# Fitting a minibinder to a DNA repair methyltransferase

How can a small helical protein cover exposed aromatic and aliphatic side chains while also satisfying the arginines and lysine around them? That is the problem posed by this site on methylated-DNA--[protein]-cysteine S-methyltransferase from an Anaerolineae bacterium.

Target sequence: MPDFYGQVYALVRAIPPGQVLNYGAVAAWLGQPRAARAVGYALNRLPPGSDIPWHRVVGKRGSQGKISLRAFQYSVEEQIARLRAEGVVFDAEAQFPLDRYLWQPDPAEVAHLLKTTSEADAAPPSPPTATNHSSDG

Starting binder, 86 residues in three helices: DEEEEIEELEEEIAELDRRLAPLMERIESLAEENGLDISPFYAFDEDDEDESGSAWSALASEFNALWDEREDRLDELLEKKLALKR

Predicted complex (target, then binder):
Amino acid sequence: MPDFYGQVYALVRAIPPGQVLNYGAVAAWLGQPRAARAVGYALNRLPPGSDIPWHRVVGKRGSQGKISLRAFQYSVEEQIARLRAEGVVFDAEAQFPLDRYLWQPDPAEVAHLLKTTSEADAAPPSPPTATNHSSDG
Amino acid sequence: DEEEEIEELEEEIAELDRRLAPLMERIESLAEENGLDISPFYAFDEDDEDESGSAWSALASEFNALWDEREDRLDELLEKKLALKR
């Protein structure tokens, strides 16, 4: 019986090393495209020492990924260090081209992932359709 | 003086975290009282008229305002820390 937080954790756990999702993209994959803050809140609720790869969830500024730390027990330096160790190359403003690192699984793959969490035959979720501005301007 | 500005920003973020923590607990308590499986900010709120009250709206508004302010301060902090490290 997975709740929204359980679905967030399941999706985030599936992000491959060296790839990312922004908060809005996580929300959109879960069928709740307006719930980016709720995704952040779910990551804030992670206990210390969690194996959920919270560092792979980032903010978005236009076409750039940016650090937007929601696991408050960690630091921005830690998030940068983990992503850099996985091959993400940051510019001087600690941003990176989001499209280069954005995880884009097959919708059927995501639906299967969420099905094994929920024991439900859900239709594949829609991929994010547009560049939502989280702080474009 | 950037070192002083970093310390001030760190103190501001810590204060925001202290204010956000009890709001998070209140949000969780209210969600629990209403039998919700997902955070009340979003999961049912696209058409929500029946599970929330004005207290819910006020709480969500206060939380979101502080959350946005924290985001702004974090952006400033990161920018200043990067400038010092270069």
């Amino acid at each position: 019986m997975p709740d929204f937080y359980g679905q967030v954790y399941a999706l985030v756990r599936a992000i491959p090393p060296g790839q990312v999702l922004n908060y809005g993209a996580v929300a959109a994959w879960l069928g709740q495209p307006r719930a980016a803050r709720a995704v952040g809140y779910a990551l804030n609720r992670l206990p210390p020492g969690s194996d959920i790869p919270w560092h792979r969830v980032v903010g978005k500024r236009g076409s750039q990924g940016k650090i937007s730390l929601r696991a408050f027990q960690y630091s921005v330096e830690e998030q940068i260090a983990r992503l850099r160790a996985e091959g993400v190359v940051f510019d001087a403003e600690a941003q990176f081209p989001l499209d280069r690192y954005l995880w884009q699984p097959d919708p059927a793959e995501v639906a299967h992932l969420l099905k094994t969490t929920s024991e439900a035959d859900a239709a594949p979720p829609s991929p994010p359709t547009a560049t939502n501005h989280s702080s474009d301007g | 003086d950037e070192e002083e500005e970093i310390e001030e920003l760190e103190e501001e973020i810590a204060e925001l975290d202290r204010r956000l923590a009890p709001l998070m607990e209140r949000i969780e308590s209210l969600a629990e009282e209403n039998g919700l499986d997902i955070s009340p900010f979003y999961a049912f709120d696209e058409d929500d008229e029946d599970e929330s009250g004005s207290a819910w709206s006020a709480l969500a508004s206060e939380f979101n305002a502080l959350w946005d302010e924290r985001e702004d301060r974090l952006d400033e902090l990161l920018e200043k820390k990067l400038a010092l490290k270069r």

Every structure, gain, loss and neutral effect here is computed rather than measured. Swaps always refer to binder residues.

## Ala43→Tyr, Lys81→Arg, Leu82→Lys

What follows from one swap in helix 2 and two in helix 3?

The predicted effect is negative. Originally, Lys81 forms a salt bridge with target Glu77, Leu82 rests against target Glu93 and Ala94, and Ala43 has no lasting partner. The variant cannot be placed reliably, leaving the cause unknown.

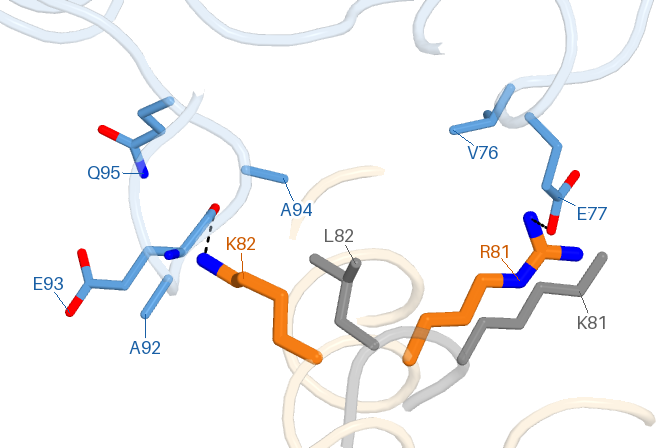
Leu82→Lys and Lys81→Arg, with old side chains gray, new ones orange, and target residues including Glu77, Glu93 and Ala94 blue. Dashes in these pictures mark polar contacts in a single prediction; a bond that most other predictions lack is treated as absent in the text.

## Tyr42→Leu, Leu74→Gly

How does the starting design respond to two smaller side chains?

The pair is predicted to be advantageous and is carried forward. In helix 2, Tyr42 touches target Phe4, Ala35 and Ala38, whereas leucine keeps only Ala38. In helix 3, glycine gives up target Leu69. These lost contacts do not explain the gain.

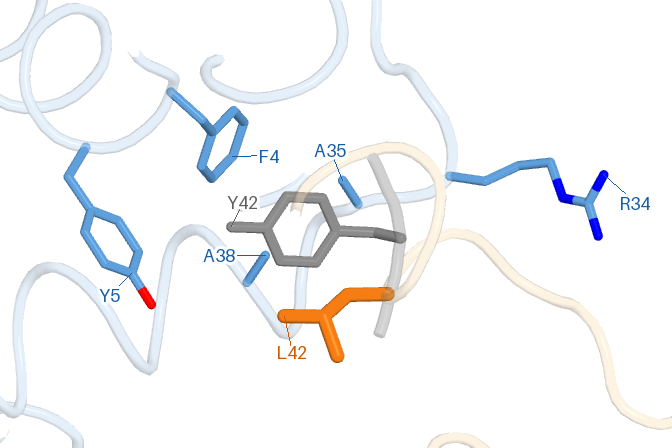
Tyr42→Leu beside target Phe4, Ala35 and Ala38.

## Met24→Val, Glu28→Tyr, Ser39→Leu, Ala43→Glu

What happens when helices 1 and 2 change together?

This design is far less likely to bind, by the model, than the best design so far. Positions 24, 39 and 43 keep their partners. Tyr28, however, trades glutamate's salt bridge to target Arg45 and hydrogen bond to target Tyr5 for packing on that ring, possibly a costly exchange.

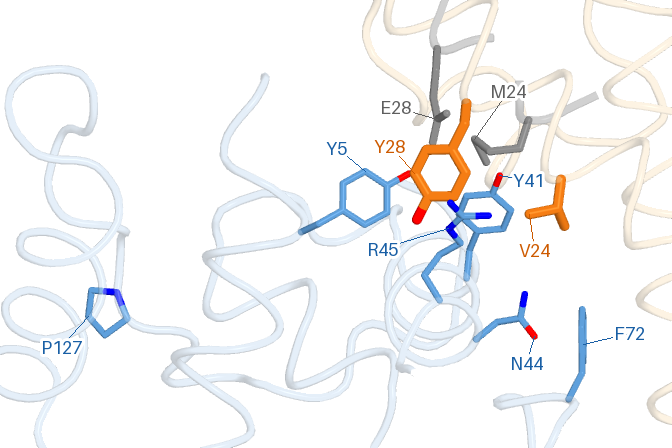
Glu28→Tyr and Met24→Val near target Tyr5, Tyr41 and Arg45.

## Asp37→Asn, Leu42→Met, Phe63→Met

Do two flexible methionines and a loop amide suit the site?

They are predicted to destabilize the complex. The binder shifts, Asn37 grazes the target, and Met42 adds target Tyr41. Position 63 in helix 3 loses that same tyrosine, suggesting that methionine replaces aromatic packing poorly here.

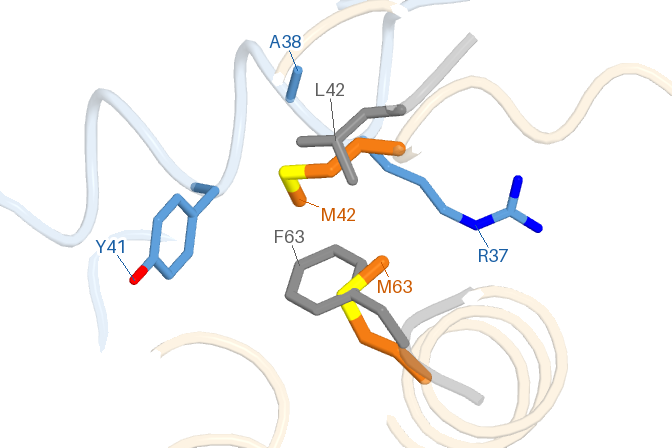
Leu42→Met and Phe63→Met with target Arg37, Ala38 and Tyr41.

## Leu42→Ile, Lys81→Arg

Do two conservative swaps matter?

They are predicted to be severely damaging. Ile42 loses target Ala38, Arg81 only brushes its former salt bridge partner, target Glu77, and the binder moves. Branching near the backbone may fit position 42 badly, though neither swap is tested alone.

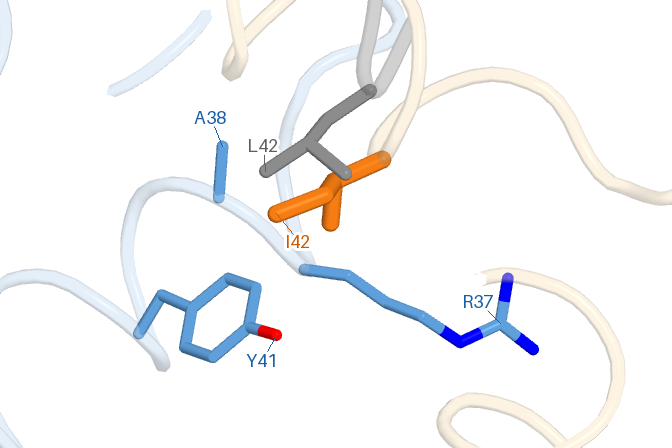
Leu42→Ile near target Arg37, Ala38 and Tyr41.

## Asp17→Ala, Phe63→Tyr, Asp68→Gly

What comes of removing two carboxylates and adding a hydroxyl?

The predicted effect is strongly negative, and no dependable pose emerges. Beforehand, Asp17 in helix 1 touches target Phe72, Phe63 meets target Tyr41, and Asp68 pairs with target Arg37. Glycine removes that charge pair and may also loosen helix 3.

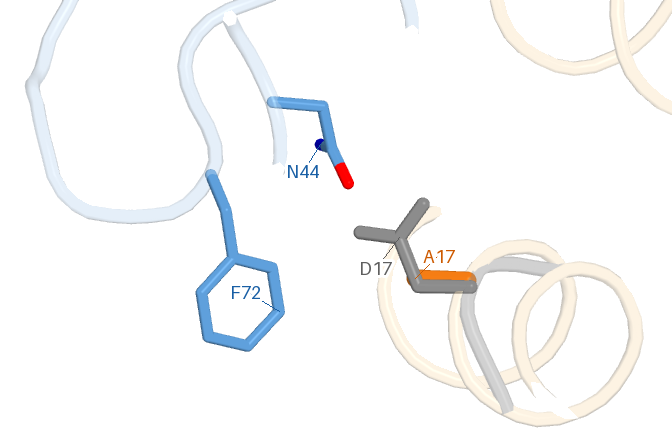
Asp17→Ala, laid onto the earlier design's pose, near target Asn44 and Phe72.

## Met24→Ala, Asp37→Tyr, Glu71→Trp, Arg86→Trp

How do three new aromatics and an alanine fare?

They are predicted to destabilize the complex greatly. The aromatics all find contacts in a shifted pose, and Ala24 still meets target Tyr41. But helix 3 loses Glu71's salt bridge to target Arg70 and hydrogen bond to target Ser68, which extra packing may not repay.

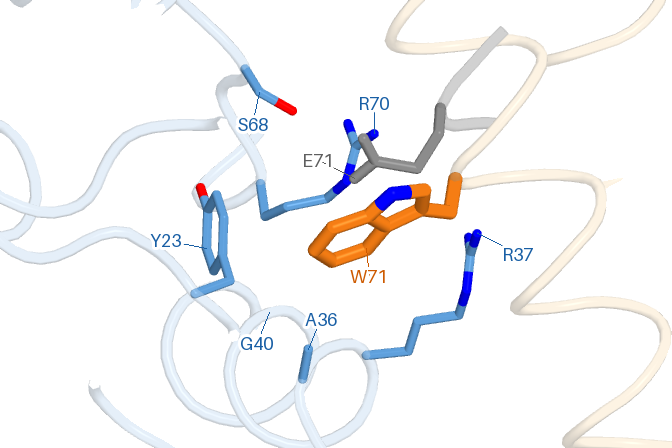
Glu71→Trp among target Tyr23, Arg37, Ser68 and Arg70.

## Ala21→Asp, Ile38→Phe, Leu78→Val

What does one swap in each helix do?

The set is predicted to stabilize the complex, giving a new best design so far. Asp21 hydrogen bonds to target Tyr41, which alanine hardly reaches. Phe38 extends packing from target Tyr5 to Phe4, and Val78 from target Val76 to Ile67. Together these may outweigh the loss of binder Lys81's salt bridge.

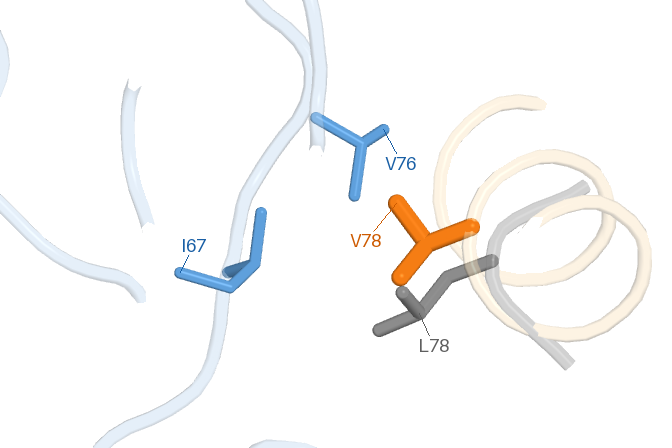
Leu78→Val beside target Ile67 and Val76.

## Phe38→Met, Arg70→Met, Arg86→Ile

What if nonpolar chains replace a ring and two arginines?

The swaps are predicted to be tolerated, but are not kept. Position 38 moves from target Phe4 and Tyr5 to Met1. Hydrogen bonds from the binder's arginines to target Asn44, Leu69 and Ala92 disappear. In the shifted pose, new salt bridges from binder Asp17 and Asp21 to target Arg45 may compensate.

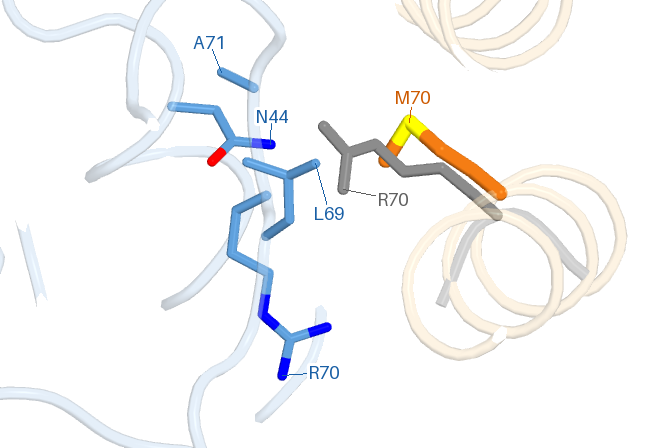
Binder Arg70→Met near target Asn44 and Leu69.

## Glu28→Arg, Glu71→Met, Leu82→Phe

What results from replacing two glutamates and enlarging a leucine?

By the model, binding becomes much less likely. Phe82 retains target Ala94, and position 71 has only glancing contacts before and after. Arg28 loses the bonds to target Tyr5 and Arg45, making charge reversal near an arginine a plausible cause.

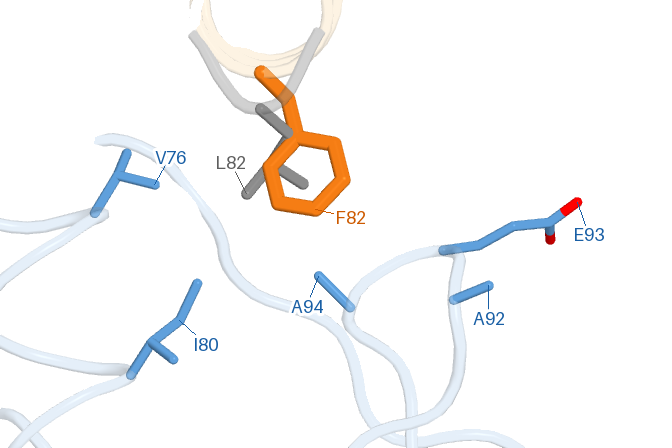
Leu82→Phe near target Ile80, Glu93 and Ala94.

## Glu11→Ala, Ser39→Glu

Does it matter if helix 1 loses an acid and helix 2 gains one?

The predicted effect is neutral, and the best design so far stands. Position 11 has no steady target contact either way, while Glu39 lies against target Phe4 and Gln32 just as serine does.

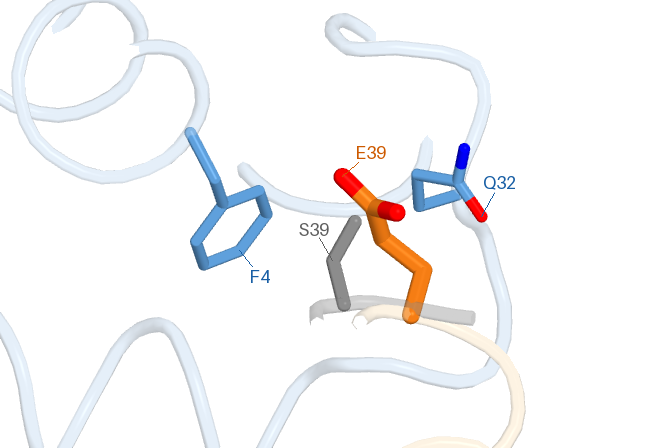
Ser39→Glu with target Phe4 and Gln32.

## Glu25→Leu, Arg70→Phe, Val78→Trp

Does more hydrophobic bulk help or hurt?

Here it is predicted to be damaging. Position 25 stays out of contact. Phe70 packs against target Asn44 but lacks arginine's hydrogen bonds, and Trp78 exchanges target Ile67 for Glu77 and Ile80. The bulk may drive the accompanying shift, which pulls binder Phe38 off target Phe4 and Tyr5.

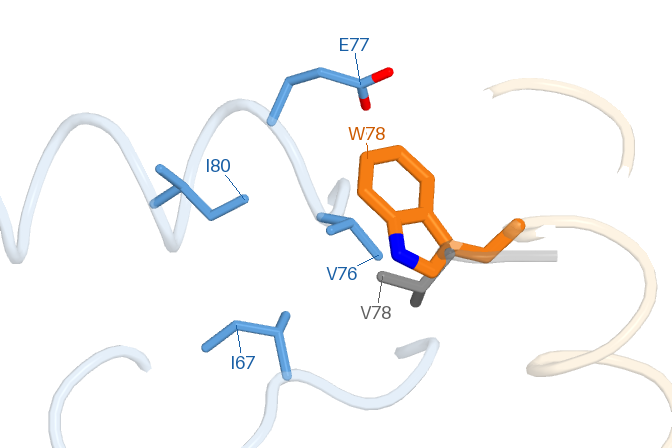
Val78→Trp among target Ile67, Val76, Glu77 and Ile80.

## Met24→Gln, Asn64→Ser, Leu77→Val

How does an amide in helix 1 combine with shorter side chains in helix 3?

The predicted effect is sharply negative. The three positions keep their respective target partners, Tyr41, Arg37 and Leu69, and Gln24 adds a hydrogen bond to target Tyr5. Binder Leu42 leaves target Ala38 as the pose moves, but the contacts hardly explain so large a drop.

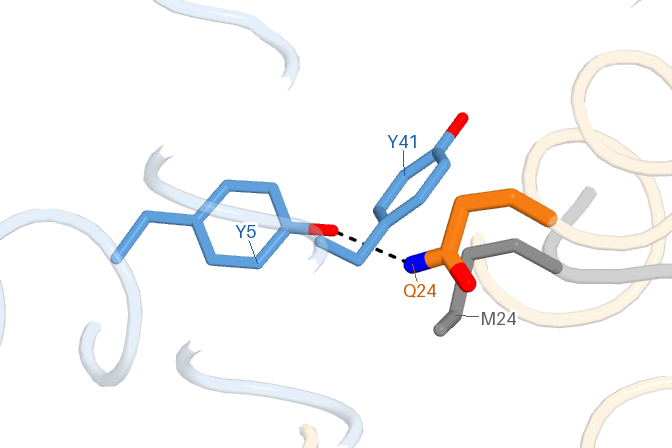
Met24→Gln beside target Tyr5 and Tyr41.

## Glu8→Arg, Ser39→Glu, Ala43→Asn, Leu77→Thr

What do four polar or charged replacements bring?

They are predicted to be advantageous, and all are kept. Glu39 now hydrogen bonds to target Gln32, Asn43 largely releases target Arg34, Thr77 retains target Leu69, and Arg8 has no partner. The binder resettles with Met24, Phe38 and Phe41 around target Met1, a nonpolar cluster that may help. Ser39→Glu also appears in a neutral design, so it is probably insufficient alone.

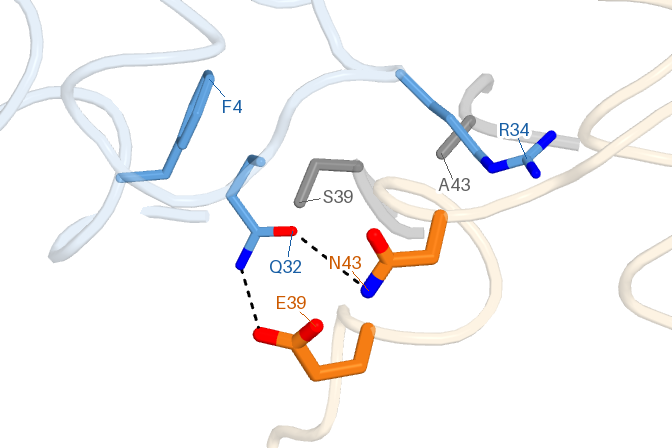
Ala43→Asn and Ser39→Glu near target Phe4, Gln32 and Arg34.

## Glu11→Ala, Phe44→Ala, Ser57→Ala

What is the effect of three alanines?

They are predicted to destabilize the complex. Positions 11 and 57 have no steady partners, and loop residue Phe44 loses only a faint contact with target Arg34. Binder Met24 and Phe41 also leave target Met1, suggesting an indirect effect.

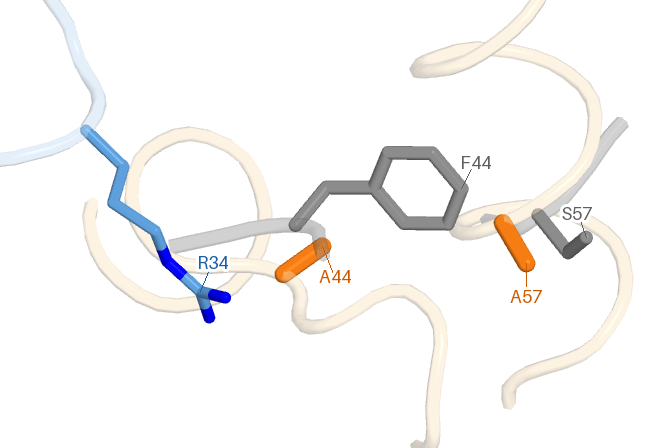
Phe44→Ala and Ser57→Ala with target Arg34.

## Glu11→Ala, Leu30→His, Asp50→Thr

How do two helix 1 swaps and a loop swap fare?

They are predicted to be tolerated, without displacing the best design so far. None of these positions holds the target before or after, which fits the unchanged outcome despite a few new contacts elsewhere.

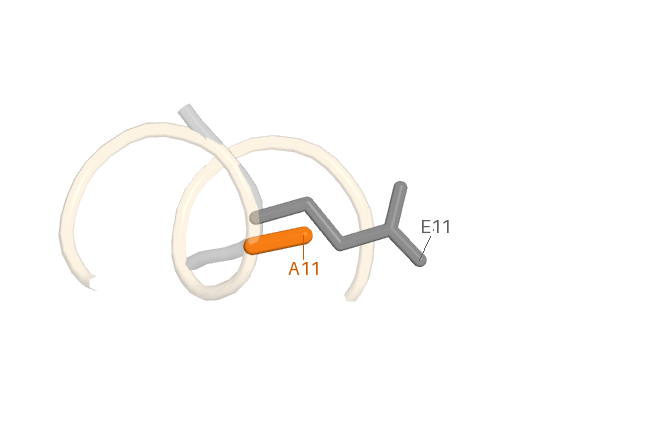
Glu11→Ala, with no target residue near enough to draw.

## What this target wants

The overall best design comes from the Glu8→Arg, Ser39→Glu, Ala43→Asn and Leu77→Thr set, and inherits Tyr42→Leu, Leu74→Gly, Ala21→Asp, Ile38→Phe and Leu78→Val. By the model, it is far more likely to bind than the start, and its interface is confidently predicted.

Final sequence: DEEEEIERLEEEIAELDRRLDPLMERIESLAEENGLDFEPFLNFDEDDEDESGSAWSALASEFNALWDEREDRGDETVEKKLALKR

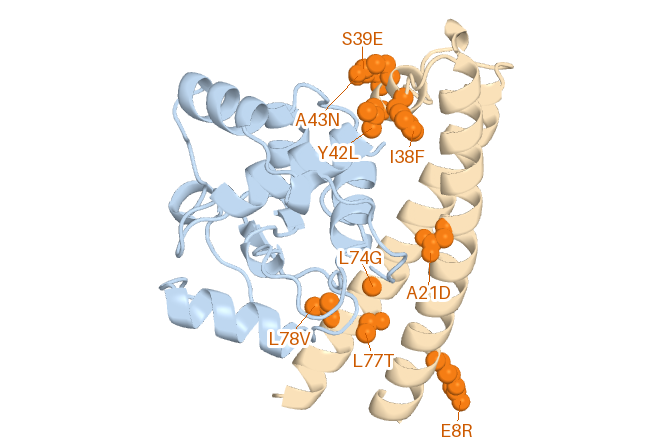
The final complex, with the target pale blue, the binder pale orange, and side chains that differ from the start as orange spheres.

The predictions favor a nonpolar center. Binder Met24, Phe63 and Trp67 cover target Tyr41, while binder Met24, Phe38 and Phe41 gather on target Met1. Leucine at 42 and a compact valine at 78 extend the packing.

Around this center, they favor acids facing the target's bases: Asp21 with Arg45, Asp45 with Arg34, Asp68 with Arg37, Glu71 with Arg70 and Asp75 with Lys66. Binder Glu39 adds a hydrogen bond to target Gln32.

They disfavor designs that remove the acids at 28, 68 or 71, replace Met24, Leu42 or Phe63, or put tryptophan at 78. Because the swaps come in groups, each of these preferences remains an inference.